How do you get a small set of loops to grip a surface where oily side chains, an acidic group and exposed backbone all lie close together? Nonpolar groups need covering, while any polar group that gets buried needs a partner to replace the water it loses. That was the problem posed by this site on an SH3b domain-containing protein from Ruminococcus albus, and the binder was a nanobody.

Target sequence: MANFKRRVLSAAVSLLMFGTAAGTAAGTACVVSQPITASAYTSWGGYNSPTYIKAKSGLNMRTGAGTNYKKITAIPYGTWVTTTRLSDNGWAYVTYKTKKKTYYGWIFLNNAQYAEVYLD

Starting nanobody: QVQLVESGGGLVQAGGTLKLSCAASGSISSFFTLAWYRQAPGKQRELVASILSYGRIKYADSVKGRFTISKDNAENTLYLRMNSLKPEDTAVYYCKATRVTPDSRTDYWGQGTQVTVSS

Predicted structure:
């Protein structure tokens, strides 16, 4: 009908198509979305973004975007690193420079709660 | 449980404008990604526009310059403003929201709203 913003659609019936439009029962109210859960991830490069580690206990860097990947090192609270890739599952690939060596790996951002990426 | 409800679709003449809304039952600031997809008859569902958690916006090439994605966190609503509509834009438009954990990604979909652009 439901989708009744059809000021011009005062023709005919509800109208509720639905994803269902092909043949489902009537214009039932709001339809609850069906969650789809995935463990695989996709990532994009091309970033060079300052990133601040906000997690008070520090943040683990891993070999992949997930907790099933091995830990490389921990990045202390208050550290600035550089994000070069972002994933579709909430991880960032970062360059972490210390006096001794440079580390490359994935950190979980927790939607900016653990680390904040400053995109420009 | 997350509910996403699209609205604002309808029949419009070529060159016209529509604004789609997607109302969420919970806070949209908690989602990692918010997006609009569309599916024309006989075609695969395709990305139209998306907002990533850090404000990066992406558009399909076919809609750049004509469509604008935006959100209102206070109203828990995602928008798609569609200008200069063409018959090729005729499709069911779906809202998608993505929540993430360290080990998973969960996508929530609305049921869609029909957009029909007549020539």
């Amino acid at each position: 009908m439901a989708n009744f913003k059809r000021r011009v659609l005062s023709a005919a019936v509800s109208l509720l198509m639905f994803g269902t439009a092909a043949g489902t029962a009537a214009g039932t109210a709001c339809v609850v979305s069906q969650p789809i859960t995935a463990s695989a991830y996709t990532s994009w490069g091309g970033y060079n973004s300052p990133t601040y580690i906000k997690a008070k206990s520090g943040l683990n860097m891993r070999t992949g975007a997930g907790t099933n990947y091995k830990k490389i090192t921990a990045i202390p609270y208050g550290t600035w690193v550089t994000t070069t890739r972002l994933s579709d599952n909430g991880w960032a690939y970062v360059t972490y420079k210390t006096k001794k060596k440079t580390y490359y790996g994935w950190i979980f951002l927790n939607n900016a709660q653990y680390a904040e990426v400053y995109l420009d | 449980q997350v509910q996403l409800v699209e609205s604002g679709g309808g029949l419009v003449q070529a060159g016209g404008t529509l604004k789609l809304s997607c109302a969420a039952s919970g806070s949209i600031s908690s989602f990692f990604t918010l997006a609009w997809y569309r599916q024309a008859p006989g075609k695969q569902r395709e990305l139209v526009a998306s907002i990533l958690s850090y404000g990066r916006i992406k558009y399909a090439d076919s809609v750049k310059g004509r469509f604008t994605i935006s959100k209102d966190n206070a109203e828990n609503t995602l928008y798609l403003r569609m200008n200069s509509l063409k018959p090729e834009d005729t499709a069911v438009y779906y809202c998608k929201a993505t929540r993430v954990t360290p080990d998973s990604r969960t996508d929530y979909w609305g049921q869609g709203t029909q957009v029909t652009v007549s020539s």

The structures and binding outcomes here were all predictions, with no experimental measurements behind them. Numbering runs sequentially along each chain, without an antibody scheme. A script chose the edits, and each design was compared with the parent sequence, meaning the best one up to that point.

At the start, the nanobody's CDR1 placed F32 against target D88 and G90. In CDR2, Y54 covered target L109, V117 and L119, while R56 hydrogen-bonded to Y47. In CDR3, V100 and P102 rested on target F108, and R105 formed a salt bridge with D88.

The first design combined F32→H in CDR1 with T101→I in CDR3, and showed a predicted loss of affinity compared with the parent sequence. F32 had covered target D88 and G90, whereas T101 only grazed N89 and F108. The variant could not be placed reliably on the target. A smaller, more polar histidine may have been a poor cover for that patch, but the two edits could not be separated.

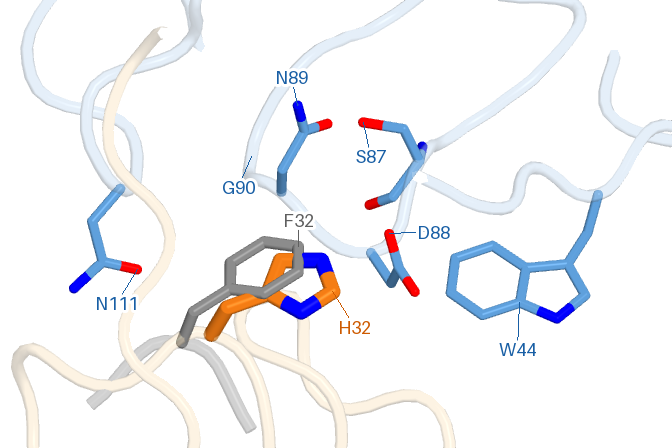
F32→H laid onto the parent's pose near target D88, G90 and N111, with the old side chain gray, the new one orange and target residues blue. Here and below, any dashes link polar atoms that lie close in one sampled model; some don't hold up in repeat predictions, and the text doesn't count them.

After Y108→S in CDR3, predicted binding was reduced. The tyrosine had no consistent contact with the target, and the variant had no dependable binding geometry, so the contacts did not explain the drop. The ring may have helped support the loop.

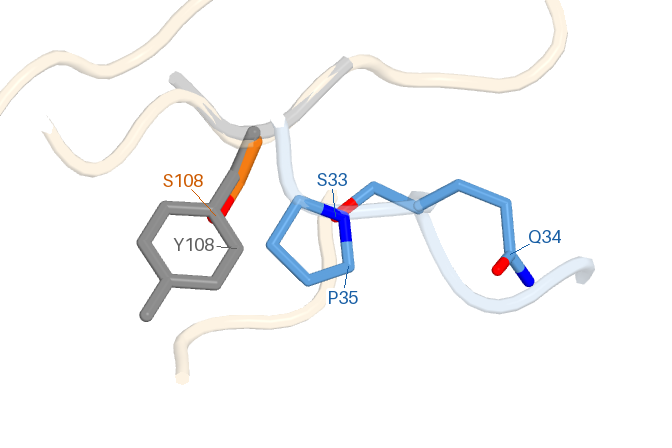
Y108→S laid onto the parent's pose near target S33, Q34 and P35.

With K58→E in CDR2 and V100→Y in CDR3, the nanobody was predicted to hold the target less firmly. K58 had brushed target W44, and V100 had sat against N89 and F108. Again, no trustworthy arrangement of the complex emerged. Either the charge reversal or crowding by the much larger tyrosine could have been responsible.

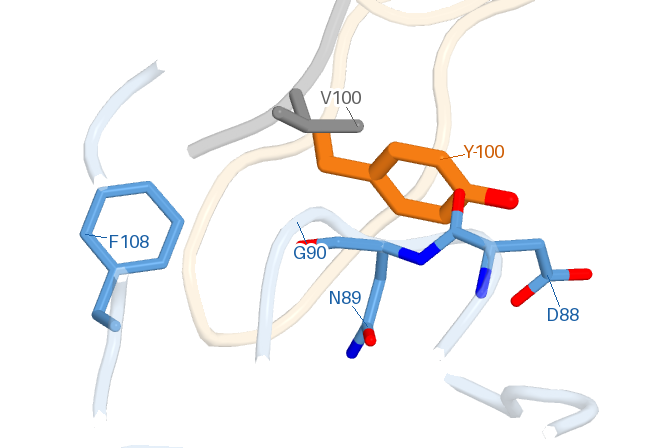
V100→Y laid onto the parent's pose near target N89, G90 and F108.

The design carrying R56→L in CDR2 and S104→D in CDR3 was, by prediction, about as good a binder as the parent sequence. Leucine traded the hydrogen bond to target Y47 for nonpolar contact with the same residue. Where S104 had no regular partner, aspartate hydrogen-bonded to target S33 and the backbone of Q34. The nanobody shifted, bringing its K58 onto W44 and breaking its S29 backbone bond to N111. The gains and losses may have cancelled, and neither edit was kept.

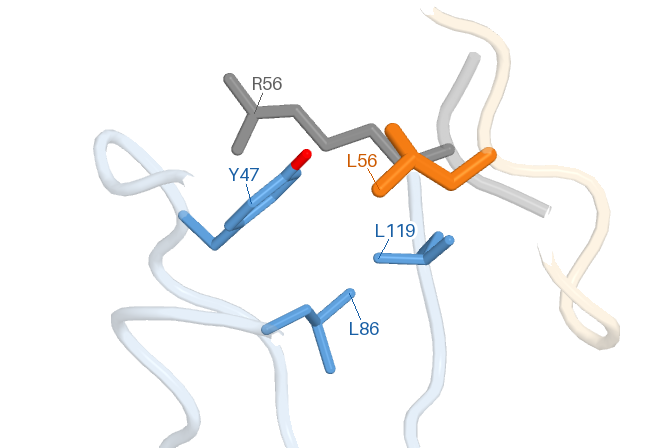
R56→L with target Y47, L86 and L119.

Versus the parent sequence, T106→S in CDR3 was expected to bind about equally well. The threonine had no lasting contact, while serine, which keeps the hydroxyl but drops the methyl, hydrogen-bonded to target S33 in a shifted pose. An exposed hydrogen bond often gains little over one to water. The starting nanobody remained the parent sequence.

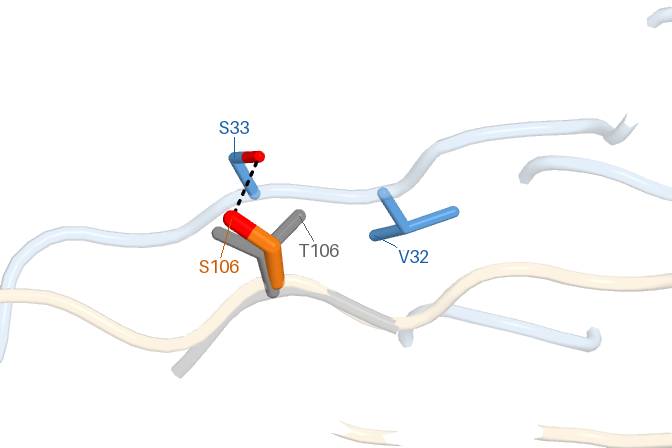
T106→S near target V32 and S33, with the old binder laid onto the new pose.

The nanobody carrying Y54→F and K58→R, both in CDR2, showed a computed gain in affinity. Phenylalanine kept the tyrosine's contacts with target L109, V117 and L119 and added L86. Arginine had no persistent partner, where lysine had brushed W44. As the pose moved, the nanobody's R56 reached L119 and its S29 lost the bond to N111. Removing a hydroxyl from such an oily patch was a plausible benefit, though neither edit was tested alone. Both were carried forward.

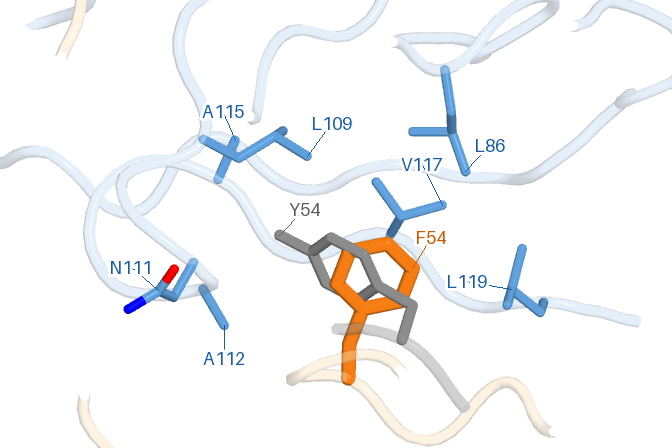
Y54→F with target L86, L109, V117 and L119.

Modelled binding improved after R56→F in CDR2. Arginine had lain against target Y47 and L119; phenylalanine kept those and extended to L86, V117 and Y118. The accompanying shift also put the nanobody's R58 against W44. A broad, uncharged ring probably suited this aliphatic and aromatic surface, and it reached more of it than leucine had in the earlier paired design. This became the parent sequence.

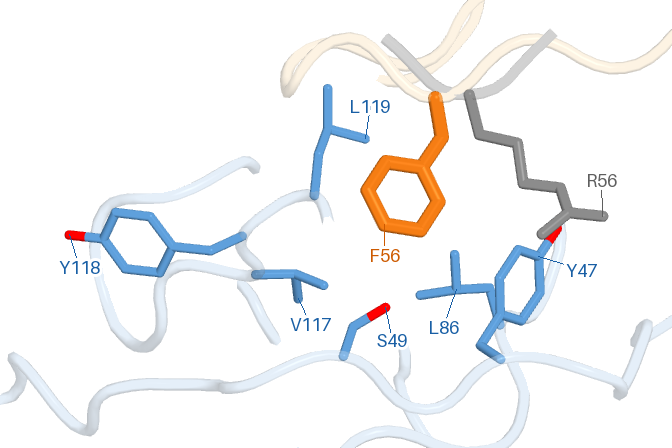
R56→F with target Y47, L86, V117, Y118 and L119.

With V100→A in CDR3, the predicted hold on the target weakened. Valine had fitted against target N89, G90 and F108, but alanine touched only N89 and the pose shifted. Losing the branched side chain probably left a gap beside F108. Together with the earlier tyrosine design, this hinted at a space suited to a medium-sized residue.

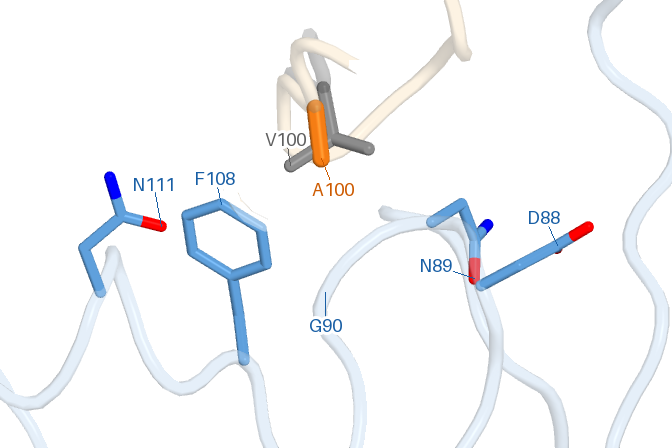
V100→A with target N89, G90 and F108.

The T106→G variant was predicted to be a far worse binder than the parent sequence. In the parent's pose, this CDR3 threonine now hydrogen-bonded to target T37. Glycine merely grazed V32, and the nanobody moved. Unlike the serine tolerated in an earlier background, glycine has no hydroxyl and loosens the backbone, so both lost bonding and a floppier loop may have contributed.

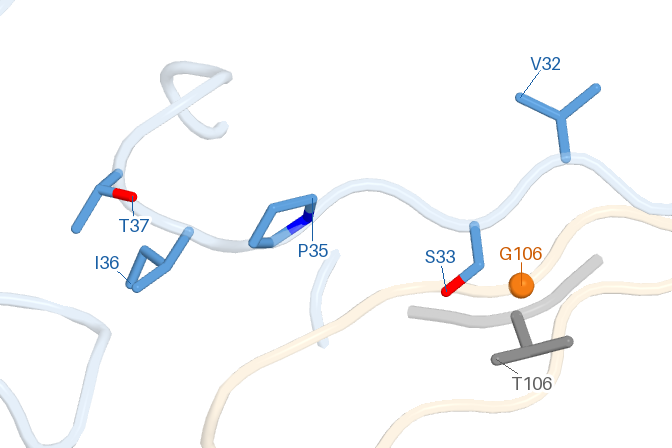
T106→G with target V32, P35, I36 and T37.

Versus the parent sequence, F54→D in CDR2 was computed to bind far worse. The ring had nestled among target L86, L109 and V117, and with aspartate no reliable complex was obtained. Those side chains offer a carboxylate nothing to replace its water, which likely explained why this position accepted tyrosine or phenylalanine but not a small, charged group.

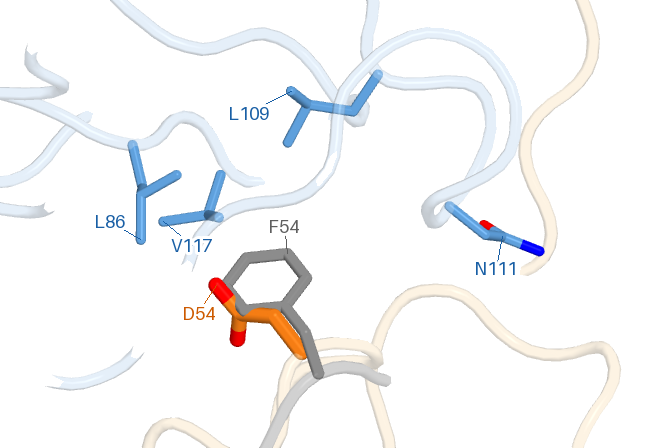
F54→D laid onto the parent's pose near target L86, L109 and V117.

The design carrying T33→L in CDR1 showed a large predicted gain in affinity. Threonine had made no sustained contact, whereas leucine reached target D88. The pose adjusted, and the nanobody's F32 met N111, L52 met W44, and framework W109 made a backbone hydrogen bond to S33. Leucine cannot pair with an acid's charge, so it probably helped by filling space and seating the surrounding loops better. The edit joined the parent sequence.

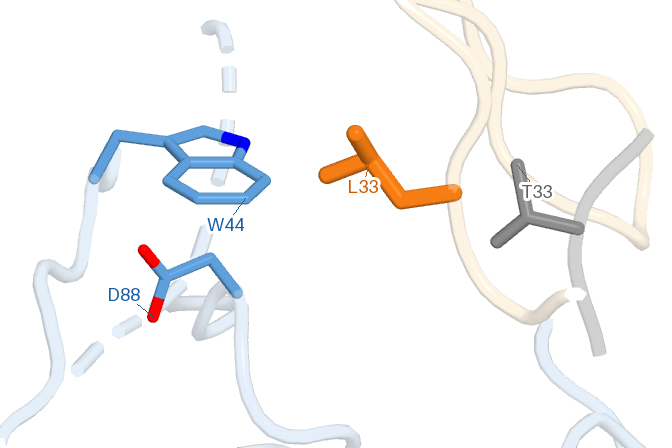
T33→L with target W44 and D88.

After L33→I in CDR1 together with R105→L in CDR3, predicted binding fell sharply. Isoleucine still touched target D88. R105, however, had formed a salt bridge with D88, lain against D88 and N89, and hydrogen-bonded to the backbone of A38 and A40. Leucine instead met R6 and I36 and made a backbone bond with Q34.

In the shifted complex, the nanobody's S29 and S53 bonded to target N111 and its T106 touched S33, but F32 lost N111, L52 lost W44 and F56 lost Y118. Removing the arginine's network looked the likelier cause, although the isoleucine could not be cleared.

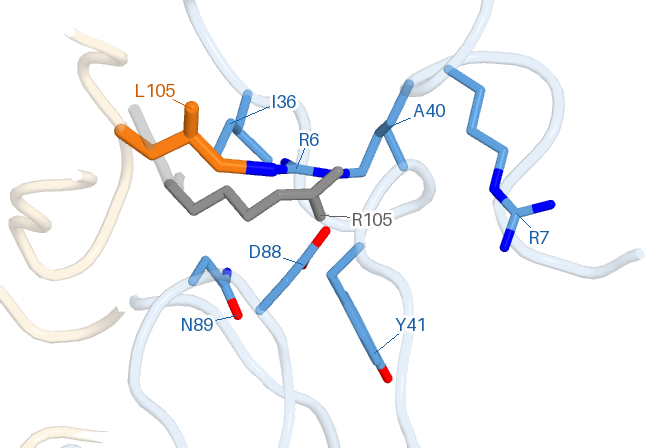
R105→L with target R6, I36, A40, D88 and N89.

With S53→Q in CDR2, the nanobody was expected to hold the target less firmly. Serine had only skimmed target N111, while glutamine lay against it and hydrogen-bonded to its backbone. Elsewhere, the nanobody's F32 gained L109, D103 bonded to the backbone of T67, and L52 exchanged W44 for L86. The added contacts did not explain the decline, though immobilizing a long polar side chain or losing W44 may have outweighed them.

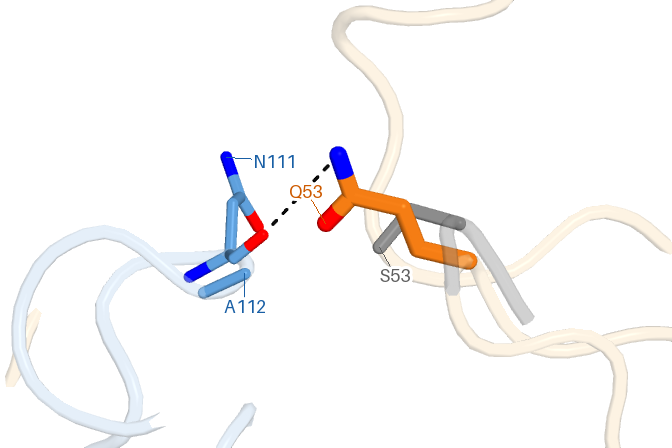
S53→Q with target N111 and A112.

The R58→T variant in CDR2 was a worse predicted binder than the parent sequence. Arginine had rested against target W44, and the shorter threonine found no stable contact. The pose changed, costing the nanobody's L33 its contact with D88, R105 its backbone bond with A38, and T106 its bond to T37. A long cationic side chain suits a tryptophan ring, and here it may have steadied the whole orientation.

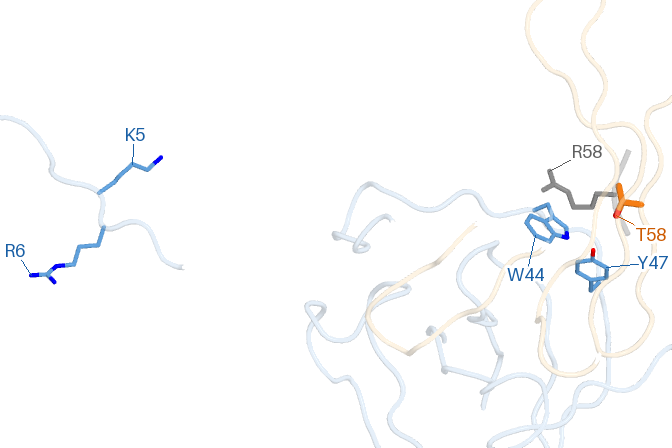
R58→T with target K5, R6, W44 and Y47.

Versus the parent sequence, S104→A in CDR3 was modelled to bind about equally well. Both residues made only glancing contact with target T37 and A38, so the hydroxyl apparently contributed little. The nanobody's Q1 picked up a contact with P35, but the edit was not retained.

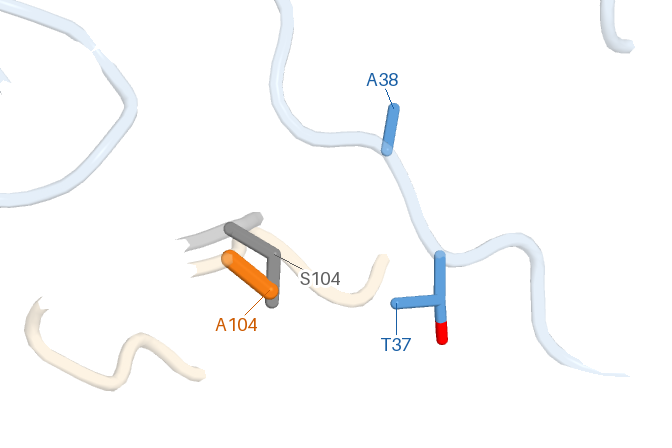
S104→A with target T37 and A38.

The design carrying P102→L and Y108→D, both in CDR3, showed a predicted loss of affinity. Proline had rested on target F108 and made a backbone hydrogen bond to W91. Leucine touched T67, W91 and F108 but lacked that bond. The nanobody's Y108, which by now lay against target P35, gave way to an aspartate with no regular partner.

The pose shifted, and the hydrogen bonds from the nanobody's R105, T106 and D107 to target A38, T37 and I36 disappeared. Losing either proline's rigidity or the tyrosine ring could have disturbed the loop; the earlier serine design also suggested that the ring mattered.

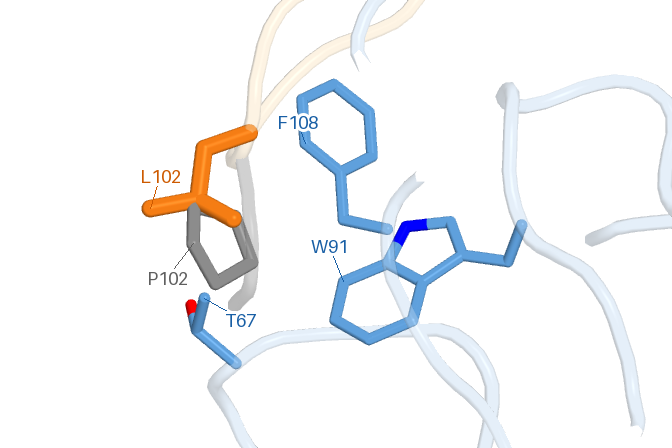
P102→L with target T67, W91 and F108.

After I57→V in CDR2, predicted binding was essentially unchanged. Neither residue engaged the target consistently, and trimming one carbon preserved the branched, nonpolar character. The parent sequence stayed as it was.

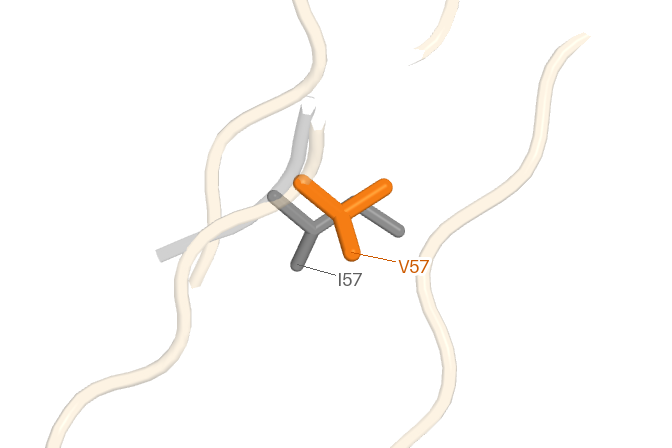
I57→V, with no target residue close enough to be drawn.

The best design overall carried T33→L, Y54→F, R56→F and K58→R, and was predicted to bind far better than the start, with a confidently modelled interface.

Final nanobody: QVQLVESGGGLVQAGGTLKLSCAASGSISSFFLLAWYRQAPGKQRELVASILSFGFIRYADSVKGRFTISKDNAENTLYLRMNSLKPEDTAVYYCKATRVTPDSRTDYWGQGTQVTVSS

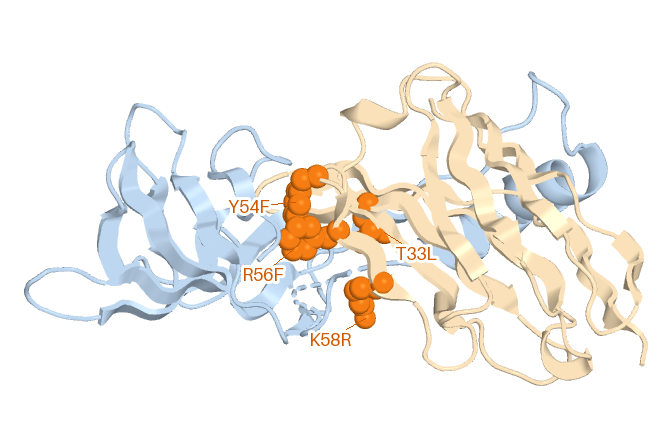
The final complex, with the target pale blue, the nanobody pale orange and side chains that differ from the start shown as orange spheres.

For this target, the predictions favored aromatic rings at nanobody positions 54 and 56, covering the patch formed by target Y47, L86, L109 and V117 through L119. They favored leucine at 33 beside target D88, a small residue at 53, and arginine at 58 against W44. In CDR3, they favored valine at 100 against target F108, a hydroxyl-bearing residue at 106 near T37, and tyrosine at 108 beside P35. F32, P102 and R105, with its salt bridge to D88, also carried the modelled interface, though each was only ever changed alongside another residue.

Nanobody positions 57 and 104 tolerated conservative changes. The predictions argued against an acid at 54, glycine at 106, glutamine at 53, and shortening the side chains at 58, 100 or 108. Extra hydrogen bonds alone did not bring better predicted binding; the favored designs covered the nonpolar surface while preserving CDR3's polar contacts.